# A nanobody at the surface of a UPF0102 protein

The starting design is a 114-residue nanobody modelled against UPF0102 protein A3A24_02430 from Candidatus Buchananbacteria. Its binding loops, the CDRs, lie across a helix near the target's N-terminus, while its framework leans on a loop near the other end of the chain.

Target sequence: MINKNTGRLGENMAAEYLRTNGYHILRRNYHVRGGEIDIIAKQNQTLVFIEVKTRRQNAGGYPEEAVTPKKLKRMDLAIQNYLMQKRQPPKEMRIDVISIELDKLPLPRIHHLKNITLEQTCSF

Starting nanobody: QVQLQESGGGLVQAGGSLRLSCAASGSVTSKSVMGWYRQAPGKQREFVAISFISDTDYAGSVKGRFTISRDNAKNTVYLQMNSLEPEDTAVYYCNVYNFRPDYWGQGTQVTVSA

A model of the two together, with the target as the first chain:
């Protein structure tokens, strides 16, 4: 029962959180050369690209600090690849972070940070 | 609404075993997250074990000694506690989370004597 699957548990929780909150999951674990997206979902007409972070104890990081510029670049590569397969571009899209802390109260603590790229436009 | 009832606590000697049960009623499904937490005197409540669908996870201090399981037909989650140590002495709480406000039981006392 000891395993590396804390990340899998967190991603499965994030997926169920999204379904419960009205999102439709389109893809999970989308990988391309040099890039990846944990969850691709749709909320109404908005295409949402989601990074999932799973933590035990707050080990000096906050959810918004866990998405580095390098990680955003890797996500952007995967996003561009995904969009090339669409017949029409989406009217709206965004990048979200879902942070799951398995050992914080209330448990599990799920923290959904929406649209992180707009909040960091000066740095990105 | 969810109602929770823990049971199975008690006094046991070090090295012994106990099995805790938490019966849930109301809006509980097989996709509910069920877990166990504990609070020792003068300490904050801490994570023990969690069960979600087929996934489980444990606090490092209890891995290999404690096993969480669930019976979805009875909406009941169990905690099998083996090789108990005095440091496991605490009030144990179960929790159900439906990706909305979570629910807690009233707790069951586990005391492990030397």
């Amino acid at each position: 029962m000891i395993n590396k699957n804390t990340g899998r548990l967190g991603e499965n929780m994030a997926a169920e959180y999204l379904r419960t909150n009205g999102y439709h999951i389109l893809r999970r674990n989308y990988h391309v050369r040099g890039g990846e997206i944990d969850i691709i979902a749709k909320q109404n007409q908005t295409l949402v690209f989601i990074e999932v972070k799973t933590r035990r104890q707050n080990a000096g990081g906050y959810p918004e600090e866990a998405v580095t510029p390098k990680k955003l670049k890797r996500m952007d590569l995967a996003i561009q690849n995904y969009l090339m397969q669409k017949r029409q571009p989406p009217k709206e899209m965004r990048i979200d972070v879902i942070s799951i802390e398995l050992d914080k109260l209330p448990l599990p603590r799920i923290h959904h940070l929406k649209n992180i790229t707009l909040e960091q436009t000066c740095s990105f | 609404q969810v109602q929770l009832q823990e049971s199975g606590g008690g006094l046991v000697q070090a090295g012994g075993s106990l099995r805790l049960s938490c019966a849930a009623s109301g809006s509980v499904t097989s996709k509910s997250v069920m877990g166990w937490y504990r609070q020792a005197p003068g300490k904050q409540r801490e994570f023990v074990a969690i069960s979600f669908i087929s996934d489980t996870d444990y606090a490092g201090s209890v891995k290999g000694r404690f096993t969480i399981s669930r019976d979805n037909a009875k909406n009941t989650v169990y905690l099998q506690m083996n090789s108990l140590e005095p440091e496991d002495t605490a009030v144990y709480y179960c929790n159900v989370y439906n990706f909305r406000p979570d629910y807690w039981g009233q707790g069951t006392q586990v005391t492990v004597s030397a």

Numbering is sequential along each chain and follows no antibody scheme. The binder's Phe52 and Phe99 rest on the target helix around Met13 and Glu16, and its Asp55 and Asp57 form salt bridges with target Arg8 and Arg56, respectively.

All structures and binding effects here are computed, not measured. Each step mutates the baseline, the best design so far.

## CDR3 and the target strand

Are K31L, Y97W and P101V harmful or helpful to the complex? Helpful, the prediction says, and they form the new baseline. Binder Tyr97 lay against target Pro108 and Ile110; the broader tryptophan ring meets Arg109 and Ile110. Binder Leu31 still touches target Glu16, and binder position 101 has no steady partner before or after. Tryptophan may cover this largely nonpolar patch better, but its effect is not isolated.

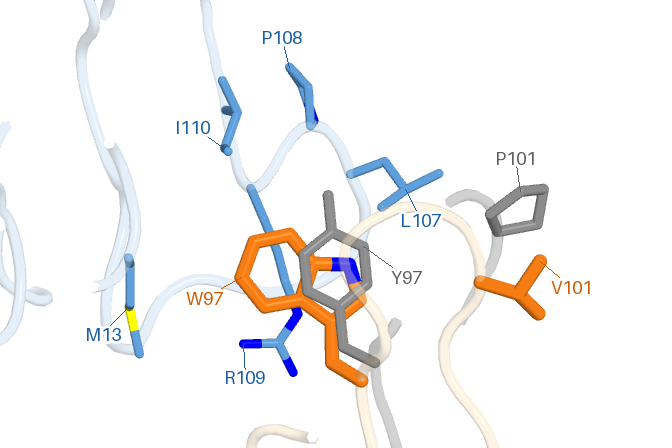
Y97W and P101V with target Leu107 to Ile110, showing old side chains in gray, new ones in orange and target residues in blue. These views use one predicted model apiece and draw its polar contacts as dashes; the text follows the consensus of the predictions, so the two can differ.

## CDR2 and the target's N-terminus

Does a variant with S54V, T56Y and Y58S bind better or worse than the baseline? Better, as modelled, so all three are kept. Binder Thr56 only grazed target Asn5, whereas Tyr56 lies along target Ile2, Asn3 and Lys4 and forms backbone hydrogen bonds with Asn3 and Asn5. Binder Val54 also bonds to target Asn3, while binder position 58 loses its bond to target Arg56. The new backbone pairing plausibly outweighs that loss.

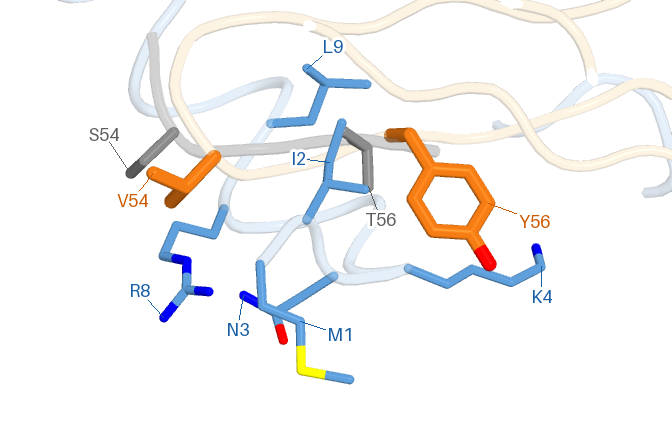
T56Y and S54V with target Met1 to Lys4, Arg8 and Leu9.

Suppose S51D and D57G are introduced: what happens to binding? It probably weakens sharply, and no reliable complex emerges from the model, so the baseline stays. Binder Ser51 only brushes target Ile2, but binder Asp57 pairs with target Lys4 and hydrogen-bonds to Thr6. Glycine removes that carboxylate and may loosen the loop.

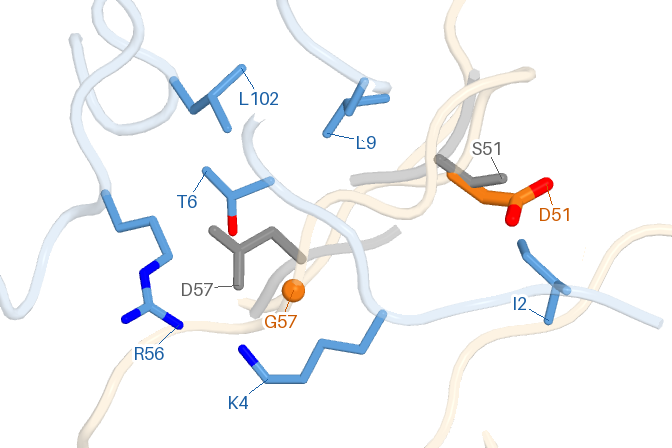
D57G and S51D overlaid on the baseline pose, with target Ile2, Lys4, Thr6 and Arg56.

## The face of the helix

Do F52N, Y56W and R100N help or harm? They do great harm in the prediction, leaving the binder's placement uncertain. In the baseline, binder Phe52 spans target Leu9, Asn12, Met13 and Glu16, a surface that small, polar asparagine would struggle to cover. The binder also alters Tyr56 beside the target's N-terminus and Arg100 beside target Thr20, so the blame may be shared.

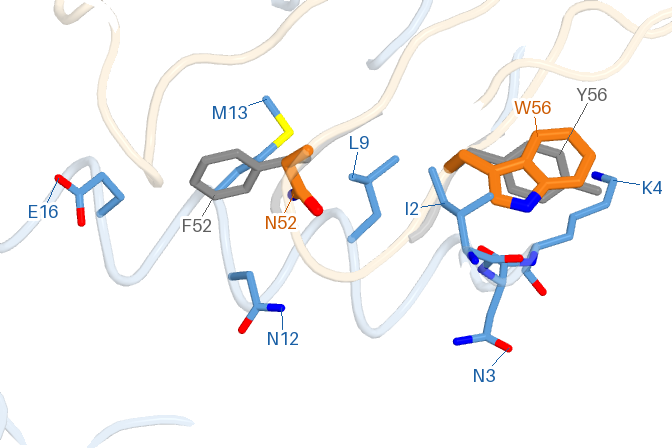
Y56W and F52N overlaid on the baseline pose, with target Ile2 to Lys4, Leu9 and Met13.

Would the F52K, D55N and D102A variant bind better or worse? Far worse by prediction, with no dependable binding geometry. Lysine puts a charge where binder Phe52 meets nonpolar target Leu9 and Met13. Asparagine cannot keep binder Asp55's salt bridge to target Arg8, and alanine shortens a side chain that touches target Leu107.

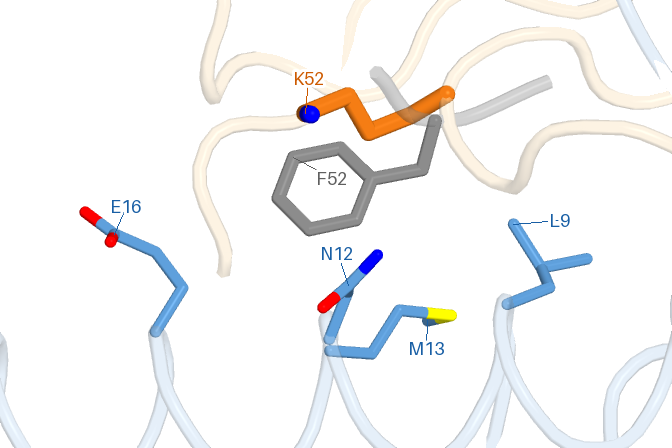
F52K overlaid on the baseline pose, with target Leu9, Asn12, Met13 and Glu16.

What if the binder takes on L31T, I50V and F99L? Binding likely falls steeply, and the model settles on no clear arrangement. Binder Phe99 bridges the target's helix, at Met13, Glu16 and Tyr17, and its strand, at Ile110. Leucine may be too small for that job. The other mutations trim side chains resting on target Glu16 and Pro108.

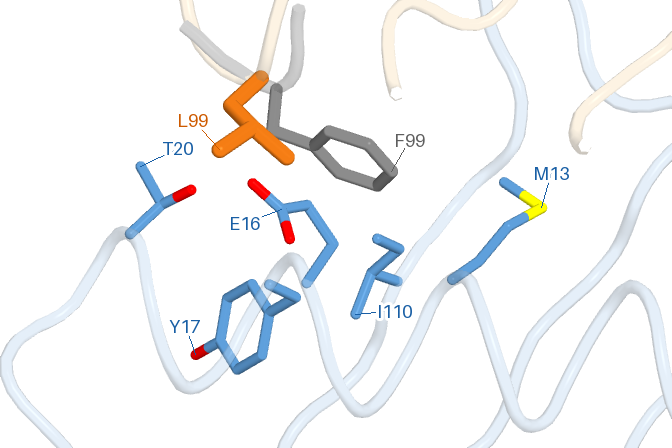
F99L overlaid on the baseline pose, with target Met13, Glu16, Tyr17 and Ile110.

Is the pair L31I and R100Q harmful or helpful? It is predicted to be very harmful. Binder Ile31 still meets target Glu16, and binder Gln100 still meets target Thr20, so the local contacts do not explain the drop. Farther away, CDR2 loses some contact with target Ile2, Asn3 and Asn12, though it gains a hydrogen bond to Asn12.

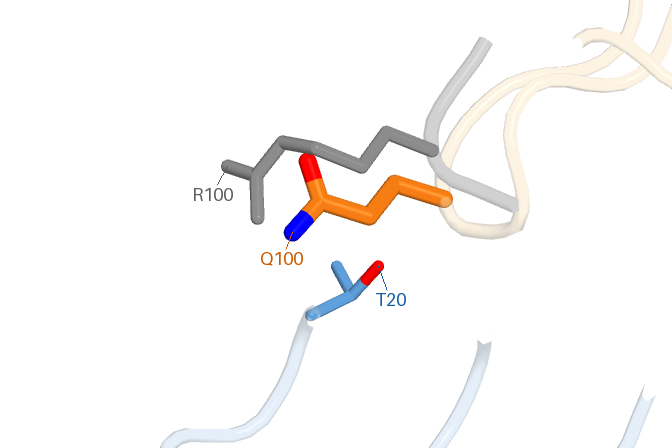
R100Q beside target Thr20.

## Between the helix and the target's Leu107 loop

With F52H and W97A, does the nanobody bind better or worse? Computed binding is far worse, and the docking is unresolved. Binder Trp97 covers target Leu107, Pro108 and Ile110 in the baseline, and alanine would leave that patch largely bare. Histidine keeps a ring against the helix, but a smaller, more polar one.

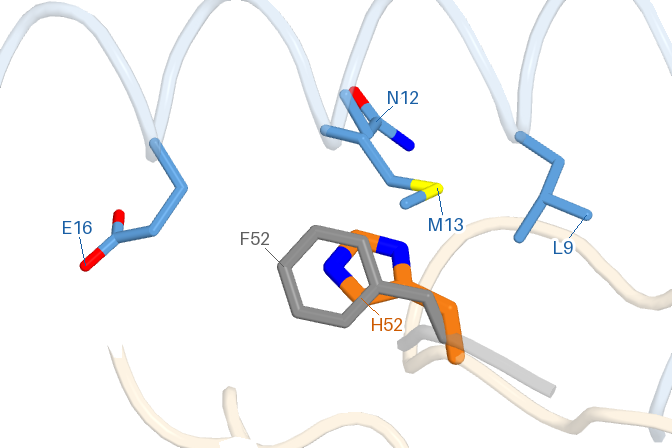
F52H overlaid on the baseline pose, with target Leu9, Asn12, Met13 and Glu16.

Suppose N95S and D102L go in: how does binding respond? It is predicted to weaken. Binder position 95 loses its faint touch on target Leu107, while the new leucine keeps aspartate's contact with Leu107 and adds target Pro106. The extra nonpolar contact brings no net gain, and the structure offers no clear reason why.

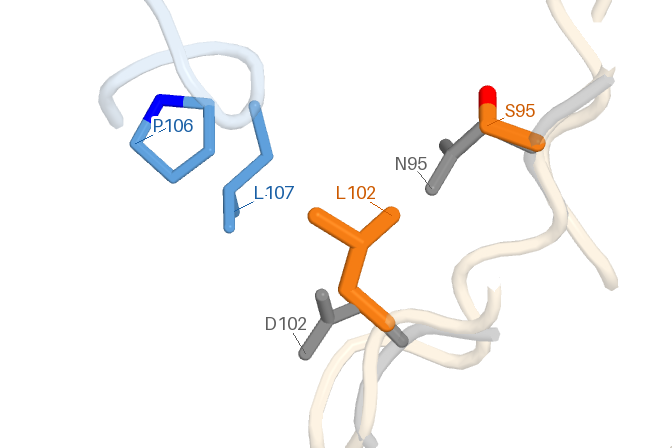
D102L and N95S with target Pro106 and Leu107.

## CDR2 around the target's Arg8

Are F52H, D55G and D102S good or bad for the complex? Very bad, the model suggests, and it finds no convincing fit. Binder Asp55 nestles against target Asn5, Arg8 and Leu9, and glycine would forfeit both that packing and the charge pairing. The other mutations disturb contacts with the helix and target Leu107, so no single cause stands out.

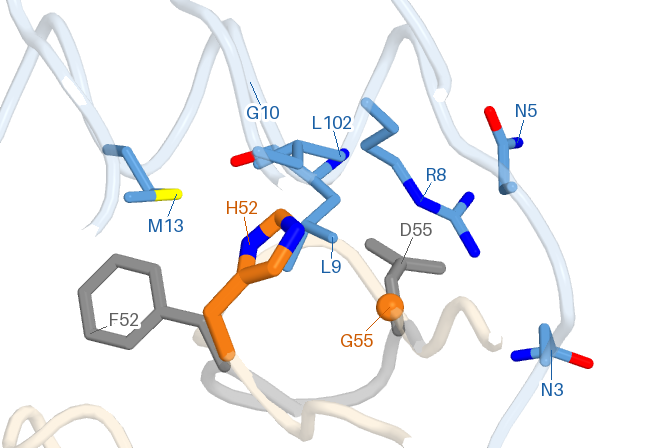
F52H and D55G overlaid on the baseline pose, with target Asn5, Arg8, Leu9 and Met13.

Is a variant with S51G, D55S and N95H a better or worse binder? It is expected to be far worse, and its position is in doubt. The binder's Ser51 and Asn95 hardly reach the target in the baseline. That makes the loss of binder Asp55's charge beside target Arg8 the leading suspect, although a change in loop shape could also matter.

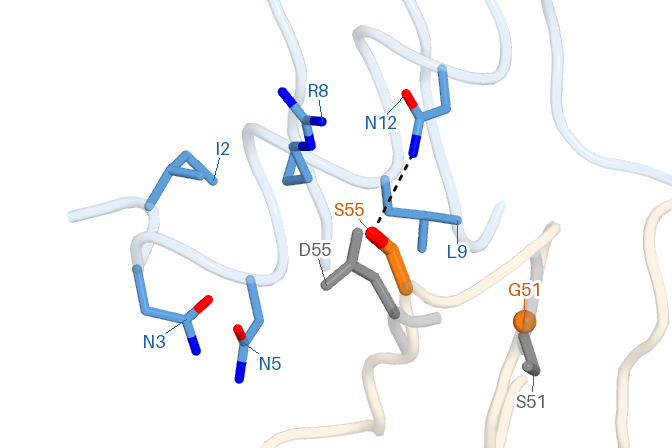
D55S and S51G with target Ile2, Asn5, Arg8 and Leu9.

What would V54H, D55T and R100Y do to binding? They would probably weaken it greatly; no trustworthy complex forms in the model. Once again a neutral residue replaces the acid facing target Arg8. Bulky rings also arrive where binder Val54 bonds to target Asn3 and binder Arg100 touches target Thr20, and either might fit poorly.

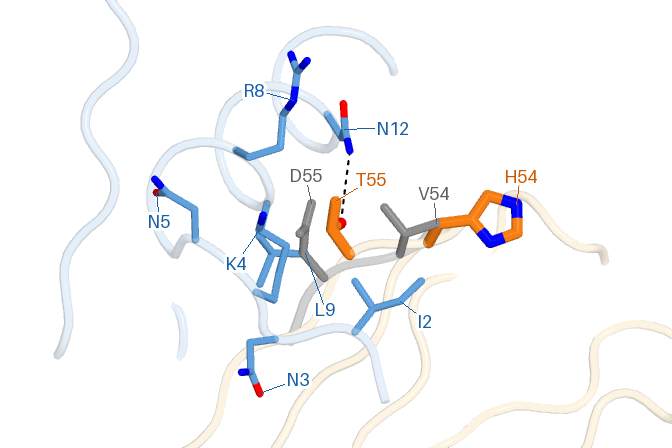
D55T and V54H with target Asn3, Asn5, Arg8 and Leu9.

## The base of CDR2 and the aromatic contacts

Do I50G, V54I and R100K harm or help? The predicted harm is large, with no well-defined placement. Two of these swaps are chemically mild, but glycine deletes the side chain with which binder Ile50 touches target Pro108. That may open a gap or unsettle CDR2.

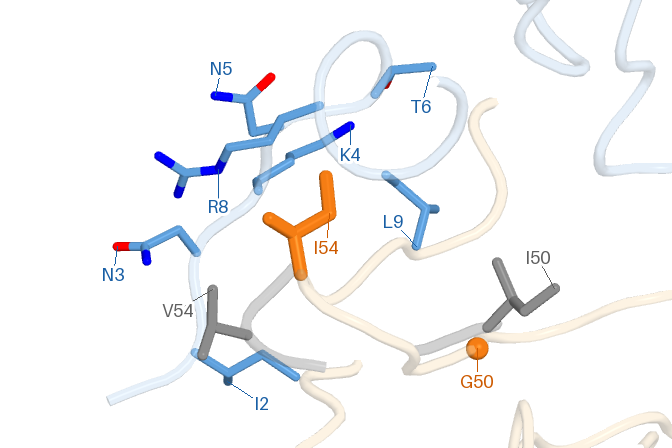
V54I and I50G overlaid on the baseline pose, with target Ile2 to Thr6, Arg8 and Leu9.

Does the I50S, D57G and F99L variant hold the target more or less tightly than the baseline? Far less tightly in the prediction, which cannot place the binder reliably. The binder gives up Ile50 against target Pro108, Asp57 against target Lys4 and Thr6, and the Phe99 ring between helix and strand. Any of these losses could contribute.

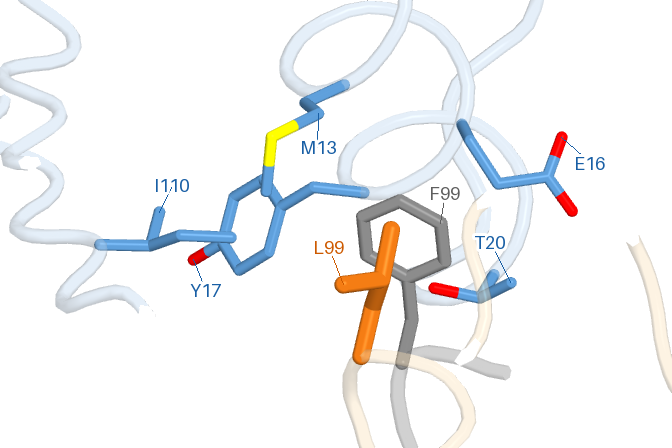
F99L with target Met13, Glu16, Tyr17, Thr20 and Ile110.

Suppose the binder carries V33Y, F52W and W97L: what then? Binding likely drops a long way, and the modelled arrangement is unreliable. Binder Val33 just reaches target Met13, which binder Phe52 also covers, so enlarging both may crowd the helix. Meanwhile, leucine offers less surface than tryptophan to target Leu107, Pro108 and Ile110.

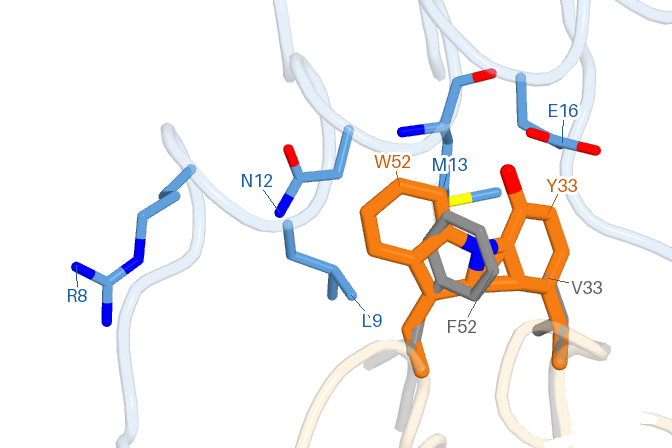
F52W and V33Y overlaid on the baseline pose, with target Leu9, Asn12, Met13 and Glu16.

Are S51L, Y56F and W97R helpful or harmful? Strongly harmful, as computed, with no settled orientation. Arginine brings a charge to the nonpolar patch beneath binder Trp97. Leucine adds bulk near target Ile2, and phenylalanine strips the hydroxyl from the ring lying along the target's N-terminus. Their effects cannot be separated.

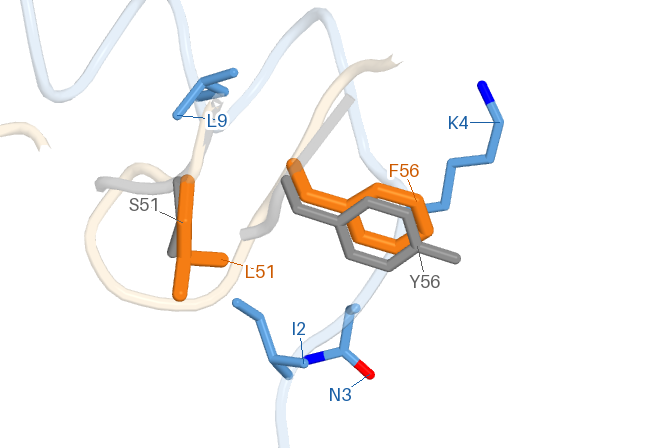
Y56F and S51L overlaid on the baseline pose, with target Ile2, Asn3, Lys4 and Leu9.

Would a nanobody with S51G, F52V and D57S bind better or worse? Much worse, according to the model, which yields no credible complex. Valine lacks binder Phe52's reach across the helix, and serine cannot replace binder Asp57's salt bridge to target Lys4. The baseline still holds only the mutations from the first two steps.

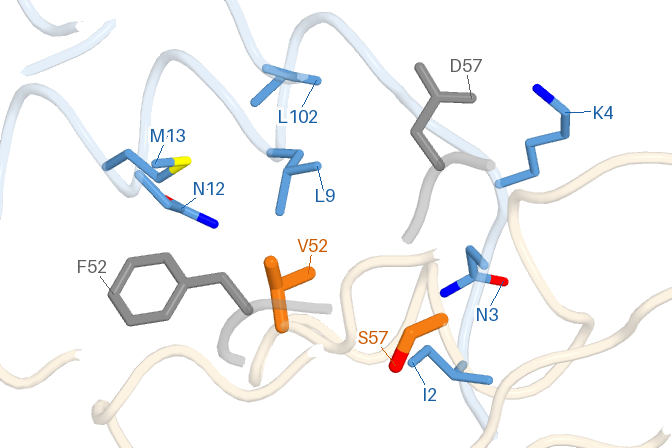
F52V and D57S overlaid on the baseline pose, with target Lys4, Leu9, Met13 and Leu102.

## The flanks of the interface

What happens to binding if V54E and N95L are introduced? It is expected to improve, and this variant becomes the baseline. Binder Glu54 keeps valine's backbone hydrogen bonds to target Asn3 and adds a salt bridge to target Arg8. Binder Leu95 sits against target Leu107, which asparagine only skimmed. Both make chemical sense, an acid beside a base and a leucine beside a leucine, but neither is tested alone.

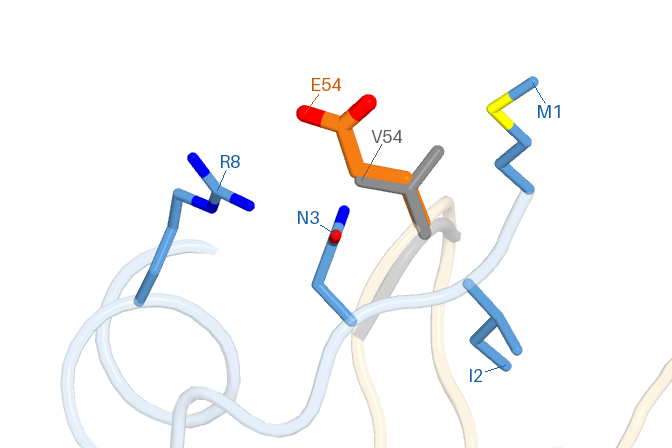
V54E with target Met1, Ile2, Asn3 and Arg8.

## The interface as a whole

The best design overall carries K31L, S54E, T56Y, Y58S, N95L, Y97W and P101V. It is predicted to bind far better than the starting nanobody, and its interface is modelled with confidence.

Final sequence: QVQLQESGGGLVQAGGSLRLSCAASGSVTSLSVMGWYRQAPGKQREFVAISFIEDYDSAGSVKGRFTISRDNAKNTVYLQMNSLEPEDTAVYYCLVWNFRVDYWGQGTQVTVSA

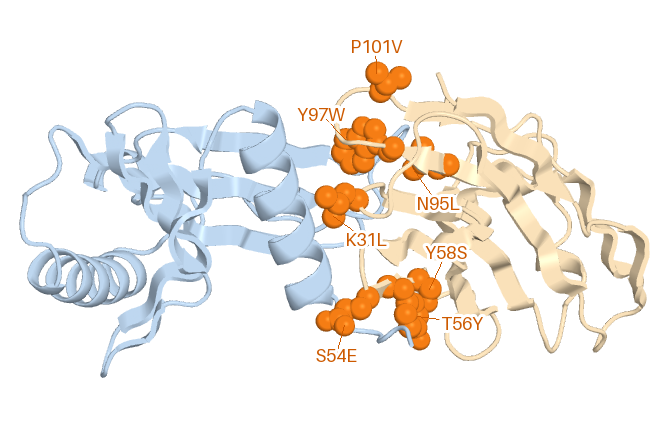
The final complex, with the target in pale blue, the binder in pale orange and side chains that differ from the start as orange spheres.

Because every step combines mutations, preferences at single positions are inferences. At the target's N-terminus, the predictions favor backbone pairing through binder positions 54 and 56, with tyrosine at 56. They also favor acids nearby: binder Glu54 and Asp55 for target Arg8, and binder Asp57 for target Lys4 and Arg56.

On the helix, they favor phenylalanine at binder positions 52 and 99. The target's Leu107, Pro108 and Ile110 appear to suit nonpolar partners, here the binder's Ile50, Leu95 and Trp97.

The changes to avoid in the binder are neutralizing Asp55 or Asp57, shrinking Ile50, and replacing Phe52, Tyr56, Trp97 or Phe99. Every variant that does so is predicted to bind far worse. The same holds for variants that replace the binder's Leu31, Ser51 or Arg100, so even residues with modest contacts deserve caution.